# A minibinder against a RelE/ParE family toxin

## The starting design and its footprint

We begin with a helical minibinder of 94 residues, resting against the strands, loops and a helical stretch of a type II toxin-antitoxin system RelE/ParE family toxin. Every structure here is predicted, and every verdict on binding is computed from those structures rather than measured.

The target: MSAKRGDRAAPPPRPGGYTLRFATNDAAKGWEELCRLAPANTRAAFDAIESDPCPSPPSSRQHPLKGSLSSAGHNGKTLPQWQYEVTAGGRIWYLPDHDTRTCWIKHAGTGHPKATD

The starting binder: ESLKELAEKYPEKERKIYLRLIKIAEKDVKNPEAKKDIEKLIRDLLVDPIGKFYQAVLQIYFLFKKLLKEGKVSKKAYEKVKKIKKEVERELSQ

This is the structural model for those sequences.
Amino acid sequence: MSAKRGDRAAPPPRPGGYTLRFATNDAAKGWEELCRLAPANTRAAFDAIESDPCPSPPSSRQHPLKGSLSSAGHNGKTLPQWQYEVTAGGRIWYLPDHDTRTCWIKHAGTGHPKATD
Amino acid sequence: ESLKELAEKYPEKERKIYLRLIKIAEKDVKNPEAKKDIEKLIRDLLVDPIGKFYQAVLQIYFLFKKLLKEGKVSKKAYEKVKKIKKEVERELSQ
């Protein structure tokens, strides 16, 4: 998707880093909500996912989802699905694609009831 | 070890929520593949609580939502899980 006039400019990925892209419009909206409500934590999440989307070992903050949620589809591809816990109620679910060095943000949002309905 | 036995190891507040979710999976989910899928997720969360409790409840909620869209769980079962998710969210908002 091309950048538009008025969009917040995104930096290029660091050398060796992953590109973060939105898989859905809802993920993009949830991301902007996280940026507004928890800017420092959301920046930390961006940096962590960009630099090391699949840490080994995983941590309490950044880890694969469980069960059948441990993978999801994107553009005909089945990819692993990971969670970054941004705040106590906020999270990002993303799909690392190592072939394209892209992390597709599948879900983003706060734990607030109206934001997650 | 059964899901109930695993849940009994948790502190009272979390244990009560997990027991309610287990009951929904056992009693209100008729599709055998969906039941197995939900019970495996709950088991995985109970044996490896790497994330926060609310985030575990969210994973269960999203699996029910996904299965509802696939026609594999009833709206009634989904709404029961959604109610539990909202109860846990209110405790975060305090």
């Amino acid at each position: 998707m091309s950048a538009k006039r008025g969009d917040r400019a995104a930096p290029p990925p660091r050398p060796g880093g992953y590109t973060l892209r939105f898989a859905t419009n809802d993920a993009a909206k949830g991301w902007e909500e996280l940026c507004r409500l928890a800017p420092a934590n959301t920046r930390a999440a961006f940096d962590a996912i960009e630099s090391d989307p699949c840490p080994s070992p995983p941590s309490s903050r950044q880890h694969p989802l469980k069960g059948s949620l441990s993978s999801a589809g994107h553009n005909g591809k089945t990819l692993p699905q990971w969670q970054y816990e941004v705040t106590a109620g906020g999270r990002i679910w993303y799909l690392p694609d190592h072939d394209t060095r892209t992390c597709w943000i599948k879900h983003a949002g706060t734990g607030h009831p109206k934001a997650t309905d | 070890e059964s899901l109930k036995e695993l849940a009994e190891k948790y502190p009272e507040k979390e244990r009560k929520i997990y027991l309610r979710l287990i009951k929904i999976a056992e009693k209100d989910v008729k599709n055998p593949e969906a039941k197995k899928d939900i019970e495996k997720l709950i088991r995985d969360l109970l044996v490896d609580p790497i994330g926060k409790f609310y985030q575990a409840v969210l994973q269960i909620y999203f699996l029910f939502k996904k299965l509802l869209k696939e026609g594999k769980v009833s709206k009634k079962a989904y709404e029961k899980v959604k109610k539990i998710k909202k109860e846990v969210e209110r405790e975060l908002s305090q």

Helix 3 of the binder and the loop after it gather around the target's K66, using L41, D44, L45 and D48. Helix 4 lays Y54, Q55, L58, Q59 and F62 across a surface that includes the target's strand residues E85, R91 and W93. Helix 5 reaches the target's A88, G111 and D117.

Each round makes one or more substitutions in the best design so far, which we call the template, and is judged against it.

## Around helices 3, 4 and 5

Round 1 is F62Q/K85H. The binder's F62, in helix 4, rests on the target's W93, while its K85, in helix 5, forms a salt bridge with the target's D117. Computed binding goes down sharply, and the variant has no reliable placement on the target. Glutamine gives up an aromatic ring and histidine is usually uncharged, so either loss could be responsible.

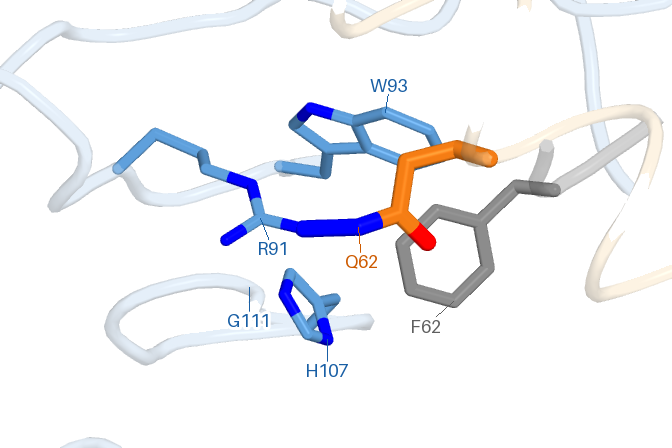
F62Q, with the old side chain in gray, the new one in orange, and the target's R91, W93, H107 and G111 in blue. Throughout, dashed lines are the polar contacts of just the one model drawn; a bond that most other predictions lack is treated as absent in the text.

Round 2 makes one substitution in helix 3, D37S, where the aspartate hydrogen-bonds to the target's S68. The variant is a far poorer predicted binder, with no dependable bound arrangement. Serine can also form hydrogen bonds, but it is shorter and neutral, so the site may need aspartate's reach or charge.

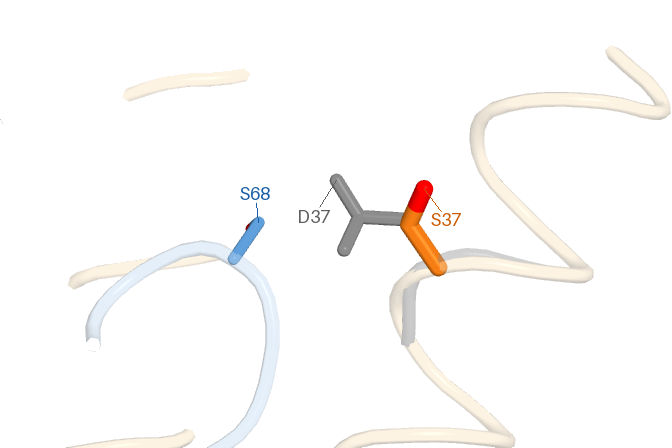
D37S beside the target's S68, with the variant overlaid on the template's pose.

In round 3 we have D48W/F62A. The binder's loop residue D48 lies against the target's K66 and pairs with its charge, and F62 meets the target's W93. Together the substitutions are predicted to weaken binding greatly. The new contacts are uncertain. Plausibly both the missing charge and the missing ring matter, but this pair cannot separate them.

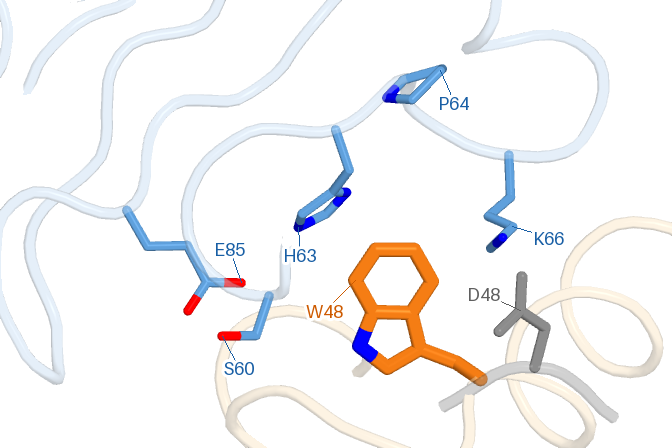
D48W, overlaid on the template's pose, near the target's H63, P64, K66 and E85.

Round 4, L58A/F62G, changes neighbors on one face of helix 4, which lean on the target's R91 and W93 respectively. Computed binding falls a long way, and no clear docking emerges. Both substitutions remove nonpolar surface, and glycine may also loosen the helix. The starting design is still our template.

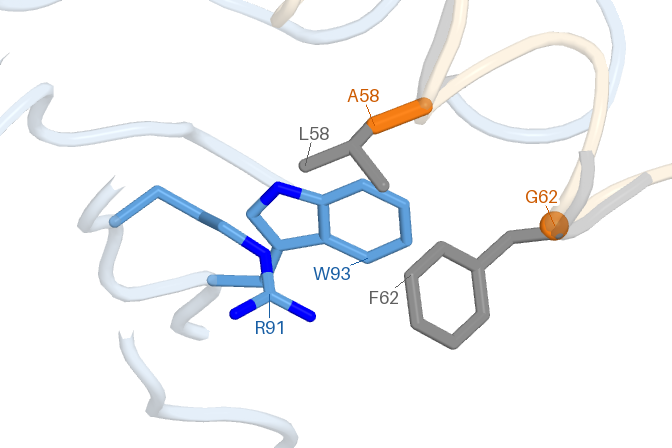
L58A/F62G opposite the target's R91 and W93, overlaid on the template's pose.

## Helix 4 and the adjoining helix 5

Round 5 is Y54R. This tyrosine, early in helix 4, lies on the target's G89 and hydrogen-bonds to the backbone of its G111. Arginine here makes a much poorer predicted binder, whose position is unresolved. Glycines leave the backbone exposed, and a flat ring probably covers that surface better than a flexible, charged chain.

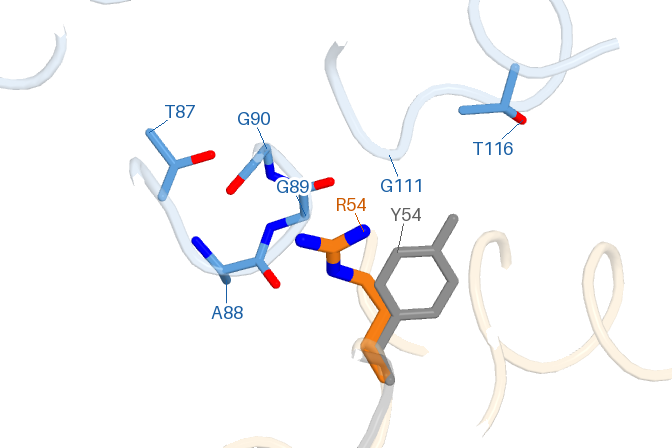
Y54R, overlaid on the template's pose, among the target's A88, G89, G90 and G111.

Round 6 combines Q59M/K86R. The binder's Q59 sits against the target's L65 and L69 and hydrogen-bonds to the backbone of its K66. The binder's K86, in helix 5, has no consistent partner. Computed binding drops steeply, leaving no trustworthy contacts to inspect. Methionine is close to glutamine in size but lacks its amide, so the backbone bond is a suspect, although this round alone cannot assign blame.

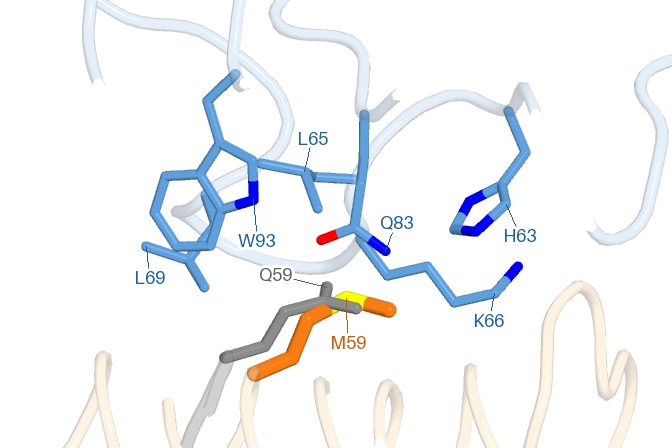
Q59M with the target's L65, K66, L69 and W93.

Round 7 takes the same glutamine, with its leucine neighbors and backbone bond, and makes Q59Y alone. This is predicted to weaken binding severely, and the binder finds no definite seat. Methionine and tyrosine could both lie against leucines, which suggests that nonpolar contact is insufficient here without a well-placed amide.

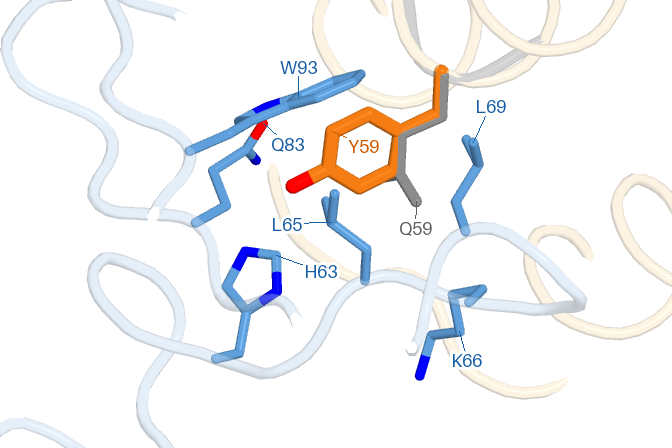
Q59Y near the target's L65, K66, L69 and W93, overlaid on the template's pose.

Round 8 is K86R alone, at the helix 5 lysine that makes no lasting contact with the target. Computed binding goes up, and K86R joins the template. The arginine just grazes the target's P113, K114 and D117. Its broad charged group may interact favorably with D117, though such light contact is a thin explanation. The result also points to Q59M as the trouble in round 6.

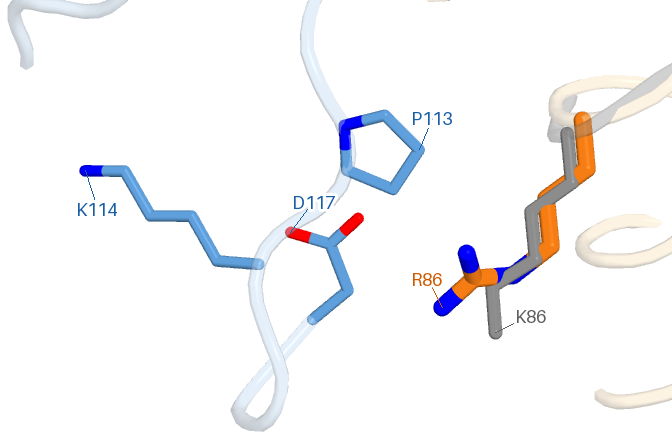
K86R beside the target's P113, K114 and D117.

Round 9 brings Q55S. In the template, this helix 4 glutamine lies against the target's Q83 and E85 and hydrogen-bonds to the backbone of its A88. We get a far poorer predicted binder, with no settled orientation. Shortening the side chain might forfeit those contacts, but we cannot tell what the serine does instead.

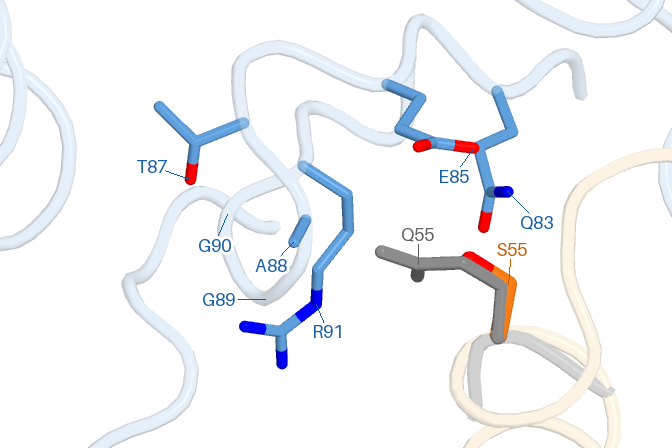
Q55S, overlaid on the template's pose, with the target's Q83, E85, A88 and R91.

## The binder's loop and its flanking helices

Round 10 is D48L, at the loop aspartate that forms a salt bridge with the target's K66. Computed binding goes down heavily, and the complex is poorly defined. Leucine has a similar branched shape but no charge. Like the tryptophan of round 3, it cannot pair with lysine, so the negative charge is probably what counts.

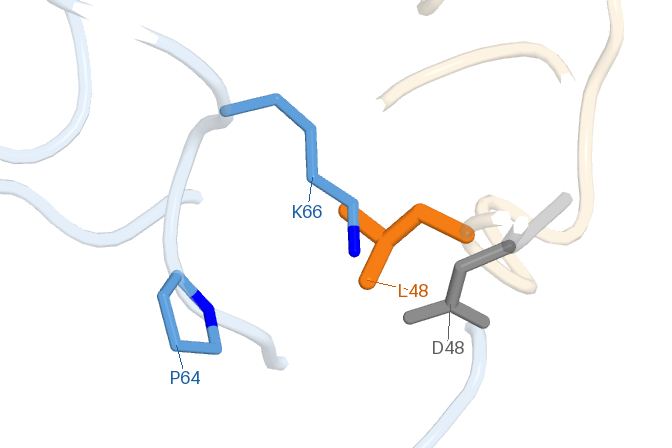
D48L next to the target's P64 and K66, overlaid on the template's pose.

In round 11, I50Y/F62Y introduces two tyrosines. The binder's I50 nestles against the target's P58, S59 and H63, while F62 rests on the target's W93. The pair is predicted to weaken binding substantially, with no credible placement. Tyrosine could be too bulky at position 50, or its hydroxyl unwelcome at 62, and we cannot say which.

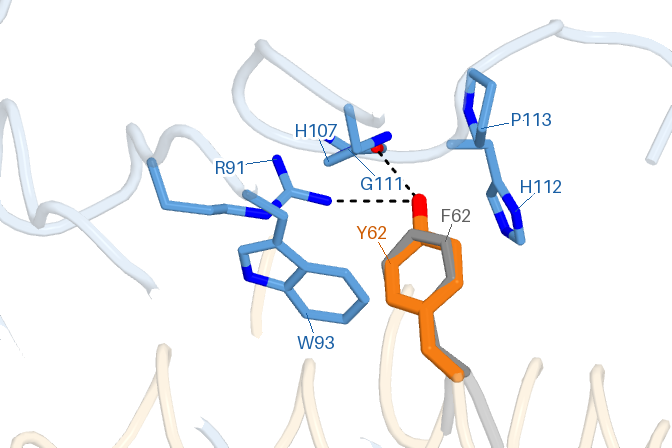
F62Y with the target's R91, W93, H107 and P113.

Round 12 is L41V/K66R, and here we need care, because both chains have a K66. The binder's L41 presses on the target's K66, while the binder's own K66, in helix 4, only brushes the target's S68. Computed binding is much lower, and the new contacts cannot be established. Valine is shorter than leucine and less suited to helices, which may explain this, but the arginine could contribute too.

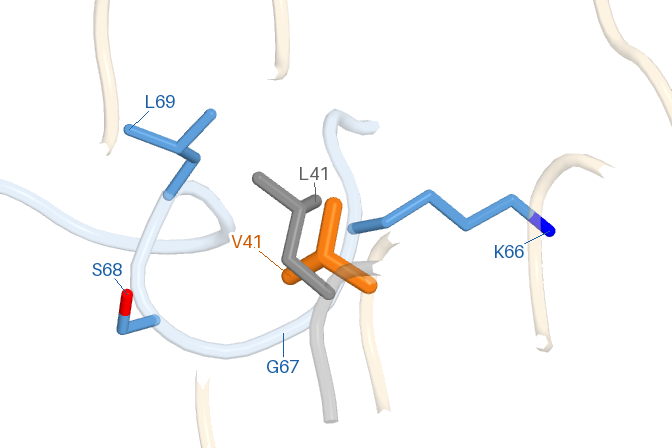
L41V facing the target's K66, G67, S68 and L69.

## The start of helix 4

Round 13 pairs R15K/Q55S. The binder's R15, in helix 2, has no regular contact with the target. Its Q55 meets the target's Q83 and E85 and the backbone of A88. This variant is a far better predicted binder, and both substitutions join K86R in the template.

The binder's S55 now hydrogen-bonds to the target's Q83 and R91, and its Y54 gains contact with that same R91. Perhaps the smaller side chain lets helix 4 settle against the arginine. Yet Q55S without R15K sharply lowered computed binding in round 9, and K15 has no regular target contact either. The contacts do not explain why R15K makes such a difference, so what we can recommend is the combination.

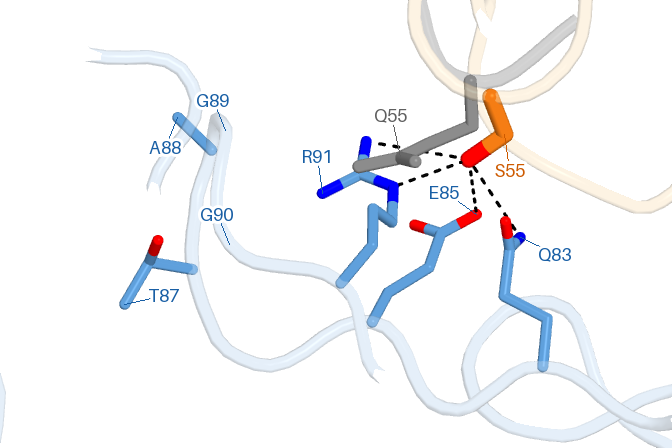
Q55S among the target's Q83, E85, A88 and R91.

Round 14 is Y54K, at a tyrosine that now lies against the target's G89, R91 and G111. Computed binding goes down markedly. The lysine hydrogen-bonds to the backbone of the target's A88, but brings a positive charge close to R91. The binder's S55 also loses its bond to R91, and F62 loses a contact with the target's H107. With Y54R in mind, we can infer that this site prefers a neutral ring to a positive chain.

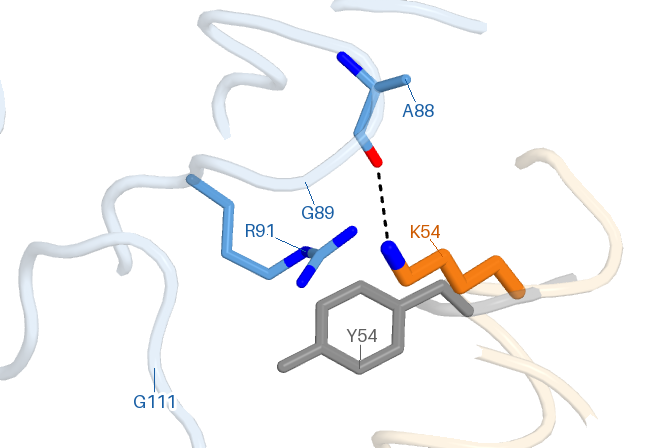
Y54K with the target's A88, G89, R91 and G111.

Round 15 makes I50H/S55V. The binder's I50 touches the target's P58, S59 and H63, and its S55 bonds to the target's Q83 and R91. The result is a much poorer predicted binder. Histidine keeps H63 but exchanges P58 and S59 for the target's K66, while valine merely rests on Q83. The binder's D48 also trades its packing against the target's K66 for a backbone hydrogen bond. The missing serine hydroxyl and the rearranged loop contacts are both plausible causes.

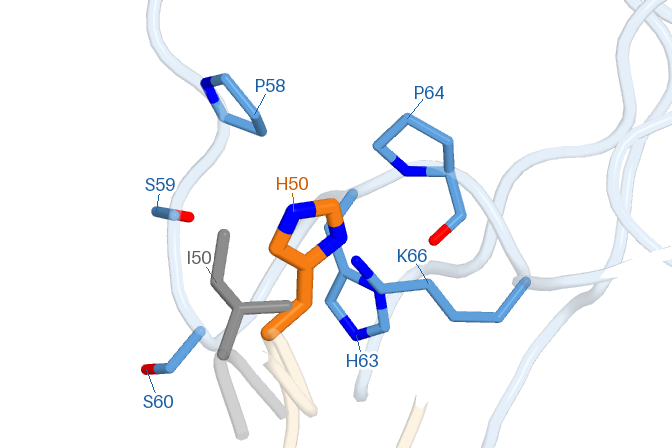
I50H near the target's P58, S59, H63 and K66.

## Helix 3 and the target's K66

Round 16 is L45D, at a helix 3 leucine that lies along the target's K66. It is predicted to weaken binding by a wide margin. The aspartate hardly reaches the lysine. The binder's D44 and D48 stop packing against it and make backbone hydrogen bonds to it instead, and D44 loses its bond to the target's G67 backbone. Lysine has a long hydrocarbon stem, and position 45 probably serves to cover that stem, a job another negative charge does poorly.

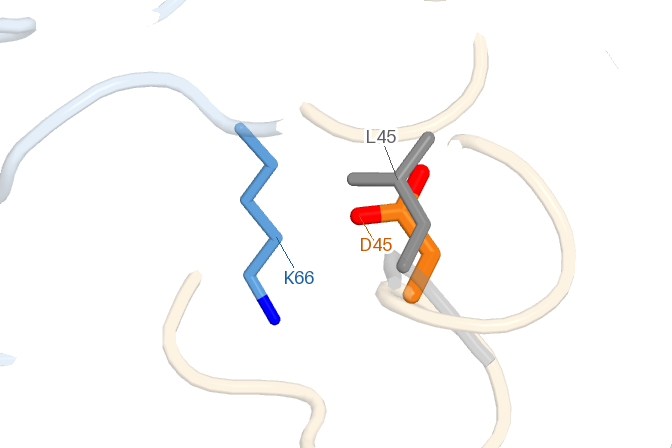
L45D beside the target's K66.

Round 17, L45P/E89S, changes that same leucine on the target's K66, along with a helix 5 glutamate that rests on the target's G111. Computed binding plunges, and no convincing complex remains. Proline may distort helix 3 and, like aspartate, leave the lysine less covered, though any effect of E89S is mixed in.

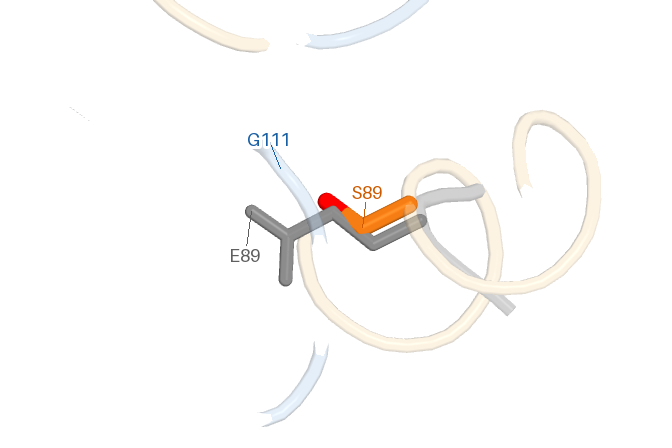
E89S by the target's G111, overlaid on the template's pose.

## The whole interface

The best of the series is the round 13 design, R15K/Q55S/K86R, a far better predicted binder than the start, with a well-defined modelled interface.

Its sequence: ESLKELAEKYPEKEKKIYLRLIKIAEKDVKNPEAKKDIEKLIRDLLVDPIGKFYSAVLQIYFLFKKLLKEGKVSKKAYEKVKKIKREVERELSQ

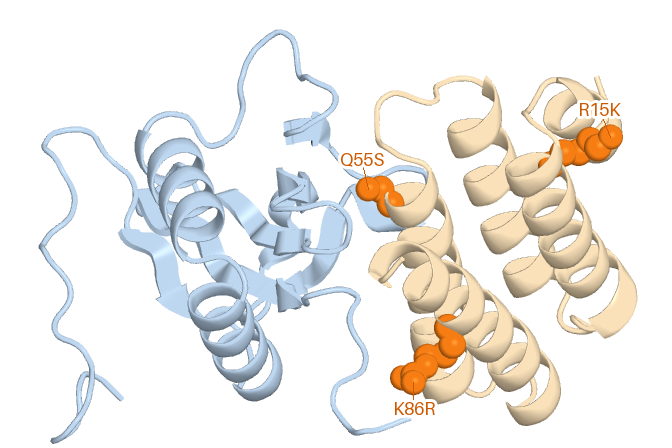
The final complex, with the target in pale blue, the binder in pale orange, and the side chains from R15K/Q55S/K86R as orange spheres.

So what does this target want? Around its K66, the predictions favor nonpolar cover from the binder's L41 and L45, with aspartates at 44 and 48, the latter supplying the salt bridge. Nearby, they favor D37 for the target's S68, and I50 against the target's P58, S59 and H63.

Along helix 4, they favor tyrosine at 54 over the target's glycines and R91, and glutamine at 59 to bond with the target's backbone. The binder's L58 and F62 provide nonpolar bulk against the target's R91, W93 and H107, while E89 and L92 in helix 5 meet the target's G111 and A88. Arginine is preferred at binder position 86, and serine at 55 only when accompanied by K15. The case for positions 41, 50, 58, 62 and 89 is softer, since they change only in pairs, and positions 44 and 92 are never varied.

The predictions argue against a positive charge at binder position 54, an acid at 45, serine at 37, and giving up the charge at 48 or the amide at 59. They also favor judging a substitution in its context, since the same one can lower computed binding in one background and belong to the best design in another.